Fitting a nanobody to an XRE family regulator from Erwinia

The surface this nanobody covers is a mostly helical patch where the two ends of the target chain come together, with greasy side chains at one end and a mix of greasy and charged ones beyond. The target is an XRE family transcriptional regulator from Erwinia, or possibly one domain of it.

Target sequence: MKTLLQVYFGKRVALLRKDKHLTQEALAEACDLNRTYLSGLETGKRNPSLSTISKLAKALGIQMKEIFI

Starting nanobody: EVQLVESGGGLVQPGGSLRLSCAASGRTSNVELMGWYRQAPGKGRELVAGILPDDGETGYADSVKGRFTISRDNAKNTLYLQMNSLRPEDTAVYYCAFPIMSRRGGRLRGYRYWGQGTLVTVSS

Predicted structure:
């Protein structure tokens, strides 16, 4: 179950990033993340902390609940 | 918009089996996750099984792993839950739900559609 939800979350982050025309490098820099970490996050290979999720939401211009709906 | 109708619930003895169906109608092309949830009396809804439509990857809650199997029939727009080796603690109302991403008012937003549920009672 956690792996499935990580893939679901990562796909949603990738979709929102692309909708804002951001590269992985640009989003990672805005969130103080390694680009390789963000790439792994978007493919469901990472279990991000609440802090990381909060930074992603802020950089994407959305509330955290919009990622998880 | 998506409309969901669950069916297949009923009364069954411990150790028995049931197969739930979720018939989907409307636009399903942008569904991100197809999930079965359950709500026991006095408890919140929990995700028990999910499938990702893009690659067919599945996931199960630990409480049902090895006993429940999620599957889908794309031609019929139907999601299934095969429930085997049922236990009294599986008693709940079962719901299917489909989260999607859709553009509304120029912004991409998430939405989740729910069915009305089907009751499963496991009792002697």
């Amino acid at each position: 179950m956690k792996t499935l939800l990580q893939v679901y979350f990562g796909k949603r982050v990738a979709l929102l990033r692309k909708d804002k025309h951001l590269t992985q490098e640009a989003l990672a820099e805005a969130c103080d993340l390694n680009r390789t970490y963000l790439s792994g996050l978007e493919t469901g290979k990472r279990n991000p902390s609440l802090s990381t999720i909060s930074k992603l939401a802020k950089a994407l211009g959305i509330q955290m609940k919009e990622i998880f709906i | 918009e998506v409309q969901l109708v669950e069916s297949g619930g009923g009364l069954v003895q411990p150790g028995g089996s049931l197969r739930l169906s979720c018939a989907a109608s409307g636009r399903t092309s942008n569904v991100e996750l197809m999930g079965w949830y359950r709500q026991a009396p006095g408890k919140g809804r929990e995700l028990v099984a999910g499938i990702l439509p893009d690659d067919g990857e599945t996931g199960y809650a630990d409480s049902v792993k090895g006993r429940f199997t999620i599957s889908r029939d794309n031609a019929k727009n139907t999601l299934y839950l095969q429930m085997n080796s049922l236990r009294p603690e599986d008693t709940a109302v079962y719901y299917c739900a489909f989260p999607i991403m859709s553009r509304r008012g120029g912004r991409l937003r998430g939405y989740r559609y729910w069915g009305q549920g089907t009751l499963v009672t496991v009792s002697s």

All structures and binding effects here come from a prediction model, not from the bench. Residues are numbered sequentially along each chain, without an antibody numbering scheme. Every mutation is in the nanobody, and each mutant is compared with the template, the best design so far.

The first mutant combines Leu33 to Ile, Gly59 to Asn and Arg103 to His. Leu33 rests on the target's Leu4 and Tyr8, Gly59 grazes its Met1 and Leu4, and Arg103 forms a salt bridge with its Asp19. Binding is predicted to be severely impaired, and the model finds no reliable pose. A shorter, mostly neutral histidine would struggle to keep that bridge, though any of the three could be responsible.

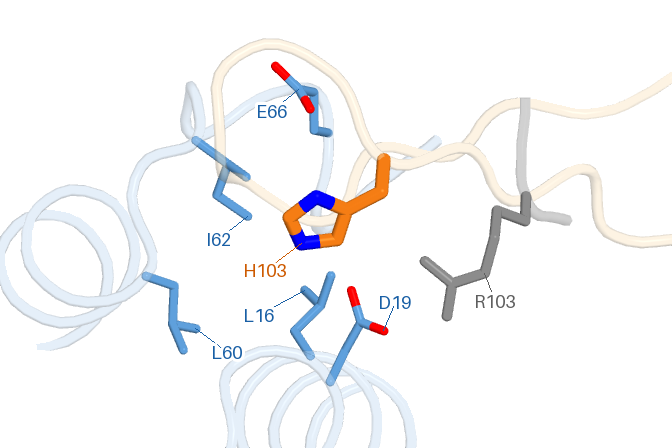
Arg103 to His, overlaid on the template pose near the target's Asp19, with the old side chain gray, the new one orange and target residues blue. In every panel, a dashed line is a polar contact in that particular model; a bond that most other predictions lack is treated as absent in the text.

Next come Gly59 to Tyr, Leu108 to Pro and Gly110 to Tyr. In CDR3, Leu108 lies against the target's Leu15 and Asp19, while Gly110 brushes its Arg12 and Ile69. This mutant is far inferior by the score and has no dependable pose. Two aromatic rings replacing glycines may need more room than the interface offers.

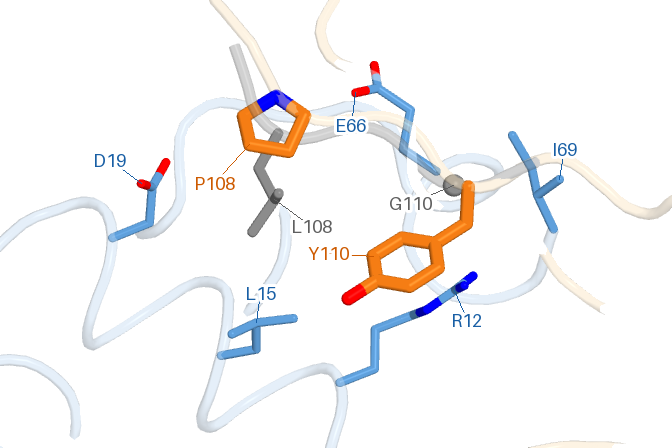
Gly110 to Tyr and Leu108 to Pro, overlaid on the template pose near the target's Arg12, Leu15, Asp19 and Ile69.

Gly110 to Pro, made alone, alters that same light contact with the target's Arg12 and Ile69. Predicted binding is essentially unchanged, so the template stays. The proline meets the target's Glu66, and the backbone of nanobody Leu108 gains a hydrogen bond to Asp19. The site apparently accepts a compact side chain, although added contacts need not bring a gain.

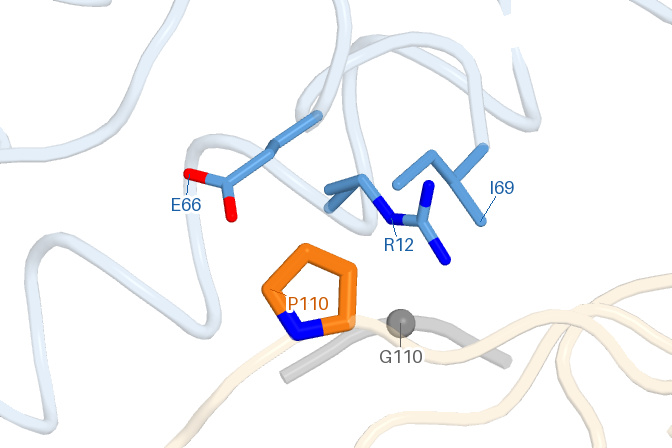
Gly110 to Pro beside the target's Arg12, Glu66 and Ile69.

Pro99 to Ser replaces a CDR3 residue that leans on the target's Tyr8. It is predicted to improve binding greatly, and the mutant becomes the template. Serine only skims Tyr8 and Ile69, so the contacts do not explain the gain. Removing the proline ring may let the loop settle more comfortably.

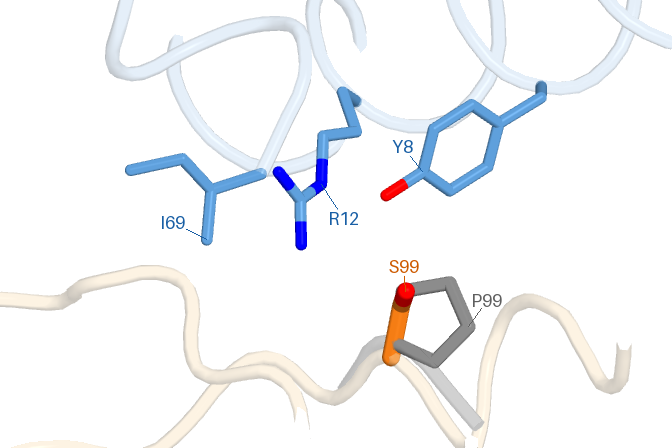
Pro99 to Ser among the target's Tyr8, Arg12 and Ile69.

In CDR2, Gly50 to Arg, Ile51 to Trp and Glu57 to Thr arrive together. All three original residues are near the target's Leu4, with Glu57 making the firmest contact and Gly50 also grazing Met1. The set is predicted to destabilize the complex badly, leaving no trustworthy pose. A long, charged arginine seems ill suited to this greasy spot, and tryptophan could disturb the nanobody's own packing.

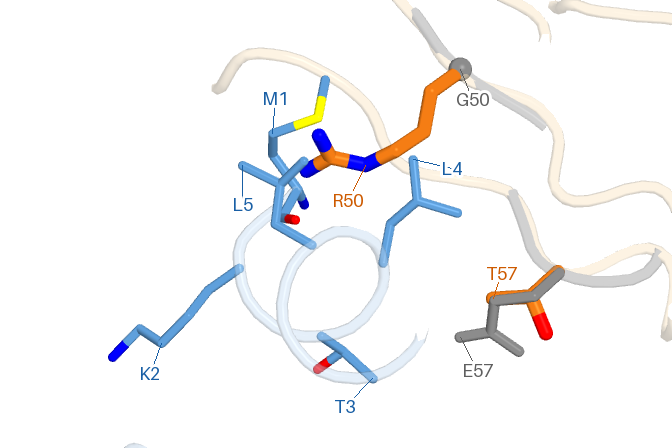
Gly50 to Arg and Glu57 to Thr, overlaid on the template pose near the target's Met1 and Leu4.

Another mutant carries Asn30 to Ser, Ile100 to Leu and Gly110 to Ala. Asn30 has no lasting target contact, Ile100 hydrogen bonds through its backbone to the target's Arg12, and Gly110 lightly touches Arg12 and Ile69. The result is superior by the score and takes over as the template. Ser30 stays clear and Leu100 loses the hydrogen bond, but Ala110 nestles against Glu66 and Ile69 and makes a backbone hydrogen bond to Glu66. Nanobody Leu108 also reaches the target's Leu16. The alanine is a plausible contributor, though it is not tested alone.

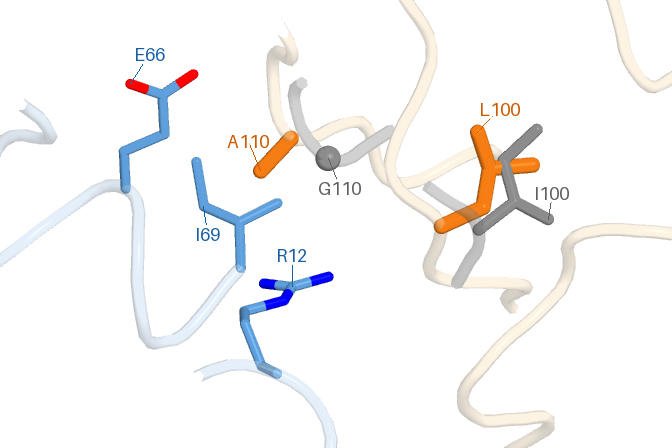
Gly110 to Ala and Ile100 to Leu beside the target's Arg12, Glu66 and Ile69.

Glu57 to Trp and Gly59 to Asn change residues by the target's Leu4 and Met1, while Arg107 to Gln changes one that hydrogen bonds to the backbone of its Gly61. Together they are predicted to impair binding sharply, and no convincing pose emerges. Crowding near the start of the target chain is one possible cause.

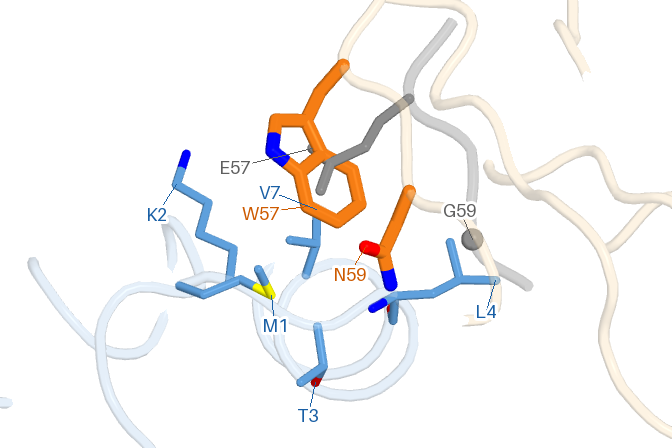
Glu57 to Trp and Gly59 to Asn near the target's Met1, Leu4 and Val7.

Ser99 to Ala, Leu108 to Pro and Tyr111 to His all fall in CDR3. Ser99 skims the target's Tyr8 and Ile69, Leu108 touches Leu16 and Asp19, and Tyr111 grazes Ile69. By the score, the mutant is much inferior. Pro108 keeps only Leu16 and His111 makes no steady contact. Nanobody Arg107 and Ala110 also lose their hydrogen bonds, which suggests that the loop has been reshaped.

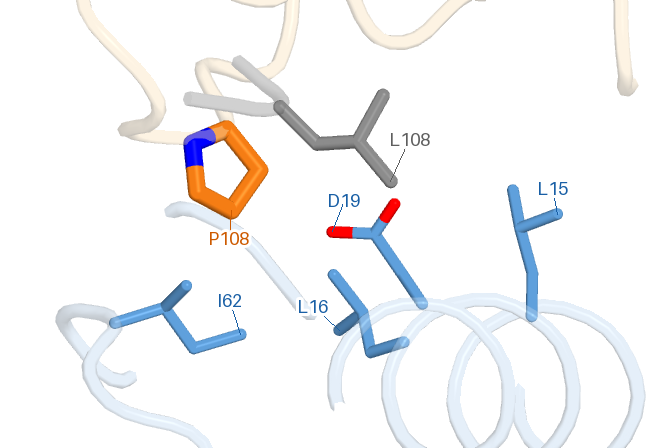
Leu108 to Pro near the target's Leu15, Leu16 and Asp19.

Glu32 to Tyr is a single mutation in CDR1, where the glutamate lies on the target's Tyr8 and forms a salt bridge with Arg12. A large destabilization of the complex is predicted, with no reliable pose. Tyrosine removes the negative charge and adds a bulky ring, and either could account for the loss.

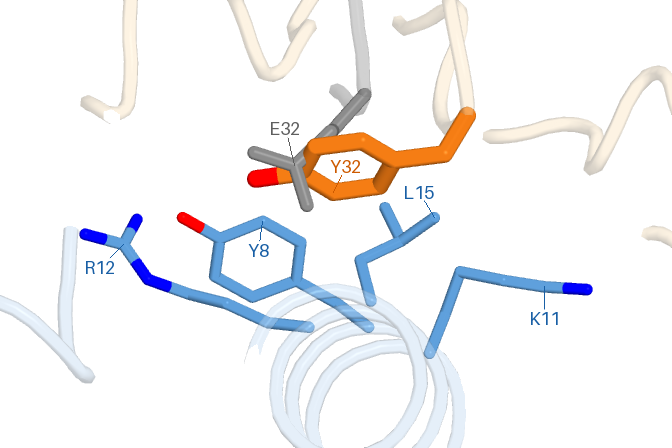
Glu32 to Tyr near the target's Tyr8 and Arg12.

Gly59 to Met is also made alone, at the glycine that just reaches the target's Met1 and Leu4. It is predicted to impair binding heavily, and the model cannot place the nanobody with confidence. Even a flexible, greasy side chain fares poorly, so the position probably needs glycine's small size or backbone freedom. That would fit the earlier asparagine and tyrosine mutants too.

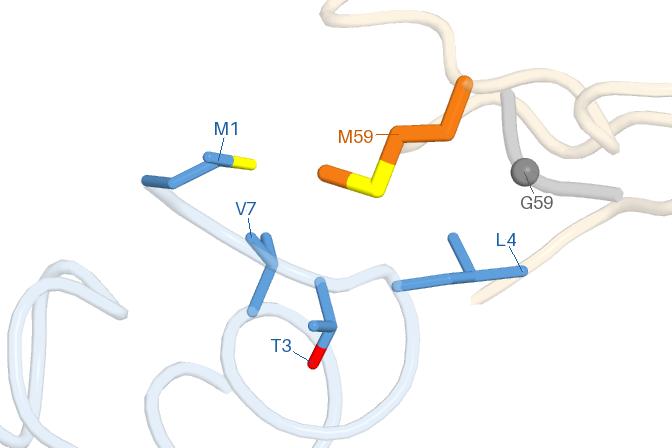
Gly59 to Met near the target's Met1 and Leu4.

Gly59 to Pro comes with Ser99 to Thr and Leu108 to Arg. The old residues sit by the target's Met1 and Leu4, Tyr8 and Ile69, and Leu16 and Asp19, respectively. This combination is far inferior by the score and yields no credible pose. Arginine could in principle pair with Asp19, but the loss of Gly59 may override anything it offers.

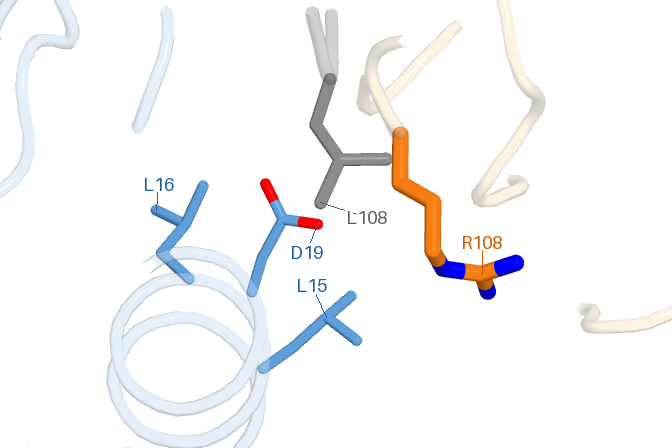
Leu108 to Arg, overlaid on the template pose near the target's Leu15, Leu16 and Asp19.

Glu32 to Tyr returns alongside Leu108 to Pro and Ala110 to Glu. These residues contact the target's Tyr8 and Arg12, Leu16 and Asp19, and Glu66 and Ile69, in that order. The complex is predicted to be strongly destabilized, and its pose is uncertain. Tyr32 is damaging by itself, and Glu110 would probably bring a like charge close to Glu66.

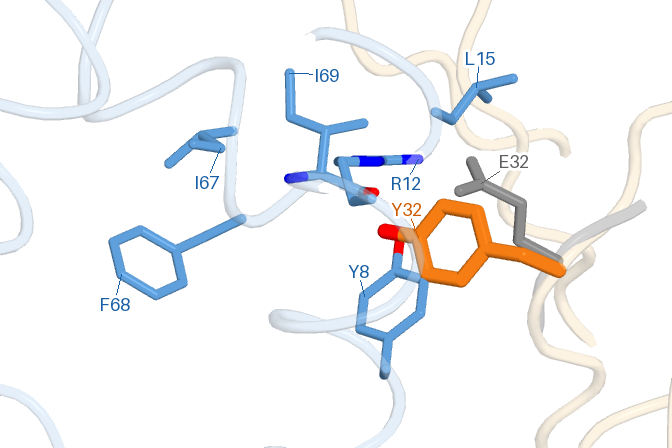
Glu32 to Tyr, overlaid on the template pose near the target's Tyr8 and Arg12.

The next mutant has Leu52 to Pro, Asp55 to Ser and Leu100 to Ile. Leu52 spans the target's Leu4, Val7, Tyr8 and Lys11, Asp55 forms a salt bridge with Lys11, and Leu100 brushes Arg12. The model predicts severely impaired binding and settles on no firm pose. Ile100 merely restores the starting residue, so the likelier cause is CDR2 giving up both a broad greasy contact and a charge.

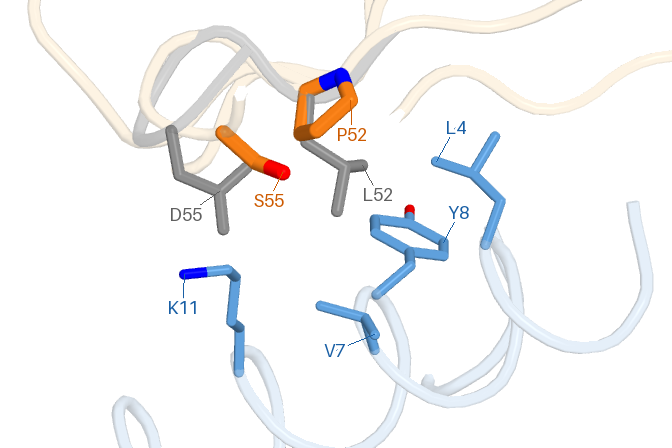
Leu52 to Pro and Asp55 to Ser, overlaid on the template pose near the target's Leu4, Val7, Tyr8 and Lys11.

Glu32 to Asp, Glu57 to Thr and Leu108 to Ile follow. Glu32 engages the target's Tyr8 and Arg12, Glu57 rests on Leu4, and Leu108 meets Leu16 and Asp19. The trio is predicted to stabilize the complex and becomes the template. Asp32 and Thr57 preserve the old contacts, including the salt bridge, and Ile108 adds Leu15, although nanobody Arg107 loses its bond to Gly61. Keeping the chemistry while adjusting shape may give a closer fit, but the credit cannot be divided.

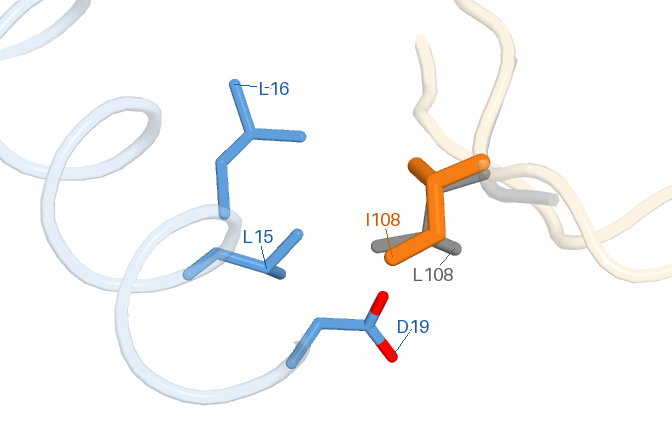
Leu108 to Ile beside the target's Leu15, Leu16 and Asp19.

Asp32 to Gly and Asp54 to Leu replace the salt bridge partners of the target's Arg12 and Lys11, and Ile108 to Asp replaces the residue covering Leu15, Leu16 and Asp19. The mutant is greatly inferior by the score. Both bridges vanish, Asp108 has no steady contact, and the pose shifts, separating nanobody Arg103 from Asp19. An acid is probably unwelcome beside two leucines and another acid.

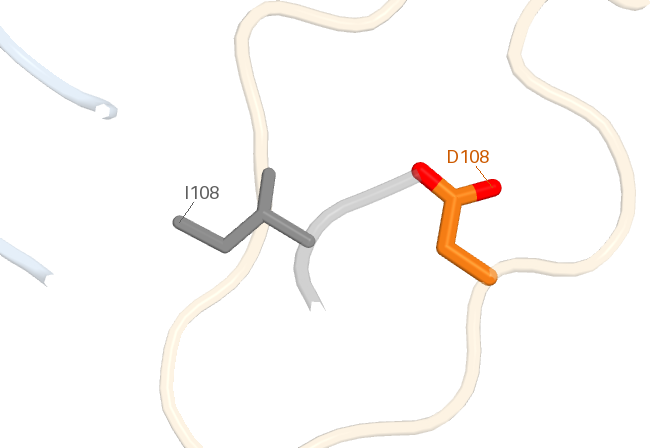
Ile108 to Asp, with the template nanobody overlaid on the new pose and no target residue close enough to draw.

Asp55 to Ala, Ser99 to Leu and Met101 to Tyr are tested together. Asp55 pairs with the target's Lys11, Ser99 skims Tyr8, Arg12 and Ile69, and Met101 lies across Arg12 and Leu16. They are predicted to impair binding substantially. Leu99 presses on Ile69, and Tyr101 contacts Arg12 and Leu15 and hydrogen bonds to the Glu66 backbone. However, the Asp55 bridge and the hydrogen bond from nanobody Ala110 disappear, and the larger side chains apparently do not compensate.

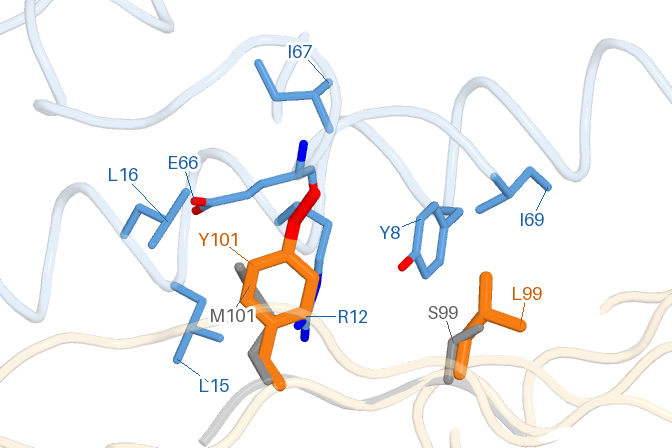
Met101 to Tyr and Ser99 to Leu among the target's Arg12, Leu15, Glu66 and Ile69.

Leu52 to His, Leu100 to Asp and Ile108 to Thr make three greasy residues polar. Leu52 covers the target's Leu4, Val7, Tyr8 and Lys11, Leu100 grazes Arg12, and Ile108 covers Leu15, Leu16 and Asp19. The prediction is a much less stable complex. Each newcomer forms hydrogen bonds: His52 to the backbone of Leu4 and Tyr8, Asp100 through its own backbone to Arg12, and Thr108 to Asp19. These may not repay the cost of taking polar groups out of water.

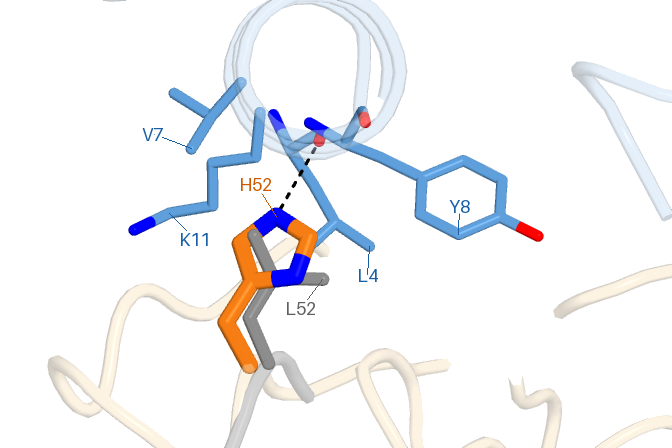
Leu52 to His against the target's Leu4, Val7, Tyr8 and Lys11.

Asp32 to Asn is joined by Leu33 to Ile and Asp54 to Glu. Asp32 and Leu33 both touch the target's Tyr8, while Asp32 and Asp54 pair with Arg12 and Lys11. By the score, this mutant is far inferior. Glu54 keeps its bridge and Ile33 adds Leu4 and Ile69, but Asn32 loses Arg12 and nanobody Ala110 loses its bond to Glu66. Since asparagine is about the size of aspartate, the missing charge is a likely factor.

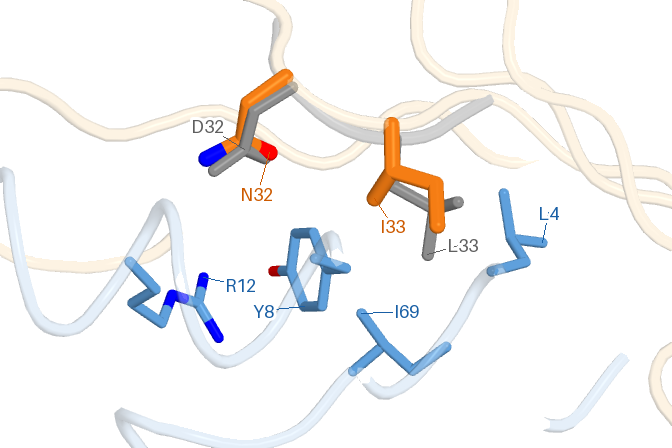
Leu33 to Ile and Asp32 to Asn near the target's Leu4, Tyr8, Arg12 and Ile69.

Asp32 to Ser, Ser99 to Gly and Tyr111 to Phe each trim a side chain. Asp32 holds the target's Tyr8 and Arg12, Ser99 lightly touches both plus Ile69, and Tyr111 grazes Ile69. Binding is predicted to be markedly impaired. The Arg12 bridge goes again, as do the hydrogen bonds from nanobody Ala110 to Glu66 and Arg112 to the Phe68 backbone. The pattern again suggests that position 32 needs an acid.

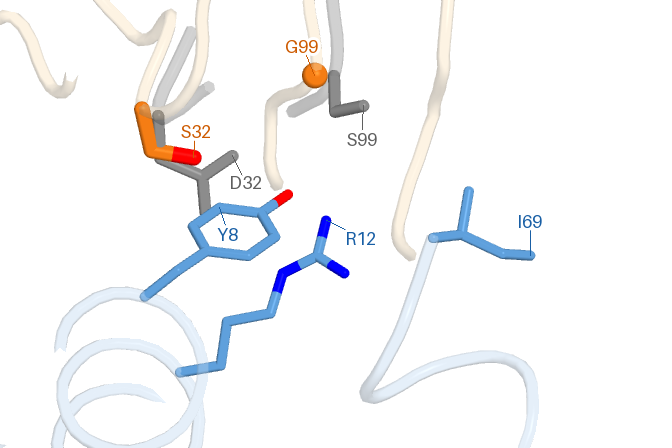
Asp32 to Ser and Ser99 to Gly near the target's Tyr8, Arg12 and Ile69.

The best design overall carries Asn30 to Ser, Glu32 to Asp, Glu57 to Thr, Pro99 to Ser, Ile100 to Leu, Leu108 to Ile and Gly110 to Ala. It is far superior to the starting nanobody by the score, and its interface is predicted with confidence.

Final nanobody: EVQLVESGGGLVQPGGSLRLSCAASGRTSSVDLMGWYRQAPGKGRELVAGILPDDGTTGYADSVKGRFTISRDNAKNTLYLQMNSLRPEDTAVYYCAFSLMSRRGGRIRAYRYWGQGTLVTVSS

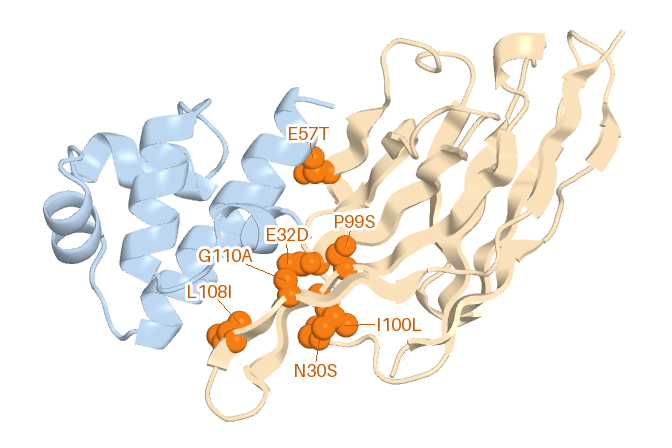
The whole final complex, with the target pale blue, the nanobody pale orange and side chains that differ from the start as orange spheres.

For this target, the predictions favor a binder that answers its charges and covers its greasy patches. Acids at nanobody positions 32, 54 and 55 meet the target's Arg12 and Lys11, while Arg103 and Arg109 meet its Asp19 and Glu66. Nonpolar side chains fill the spaces between: Leu33 and Leu52 around the target's Tyr8, Met101 over Arg12 and Leu16, and Ile108 over Leu15 and Leu16. Nanobody Ala110 and Arg112 secure the end of the target chain.

The predictions also favor small residues at the tight spots, with glycine at 59, serine at 99 and alanine at 110. They argue against a side chain at 59, an uncharged residue at 32, and proline or polar residues at 52 and 108. The firmest evidence comes from the single mutations at 32, 59 and 99, and the rest is inferred from combinations and modelled contacts.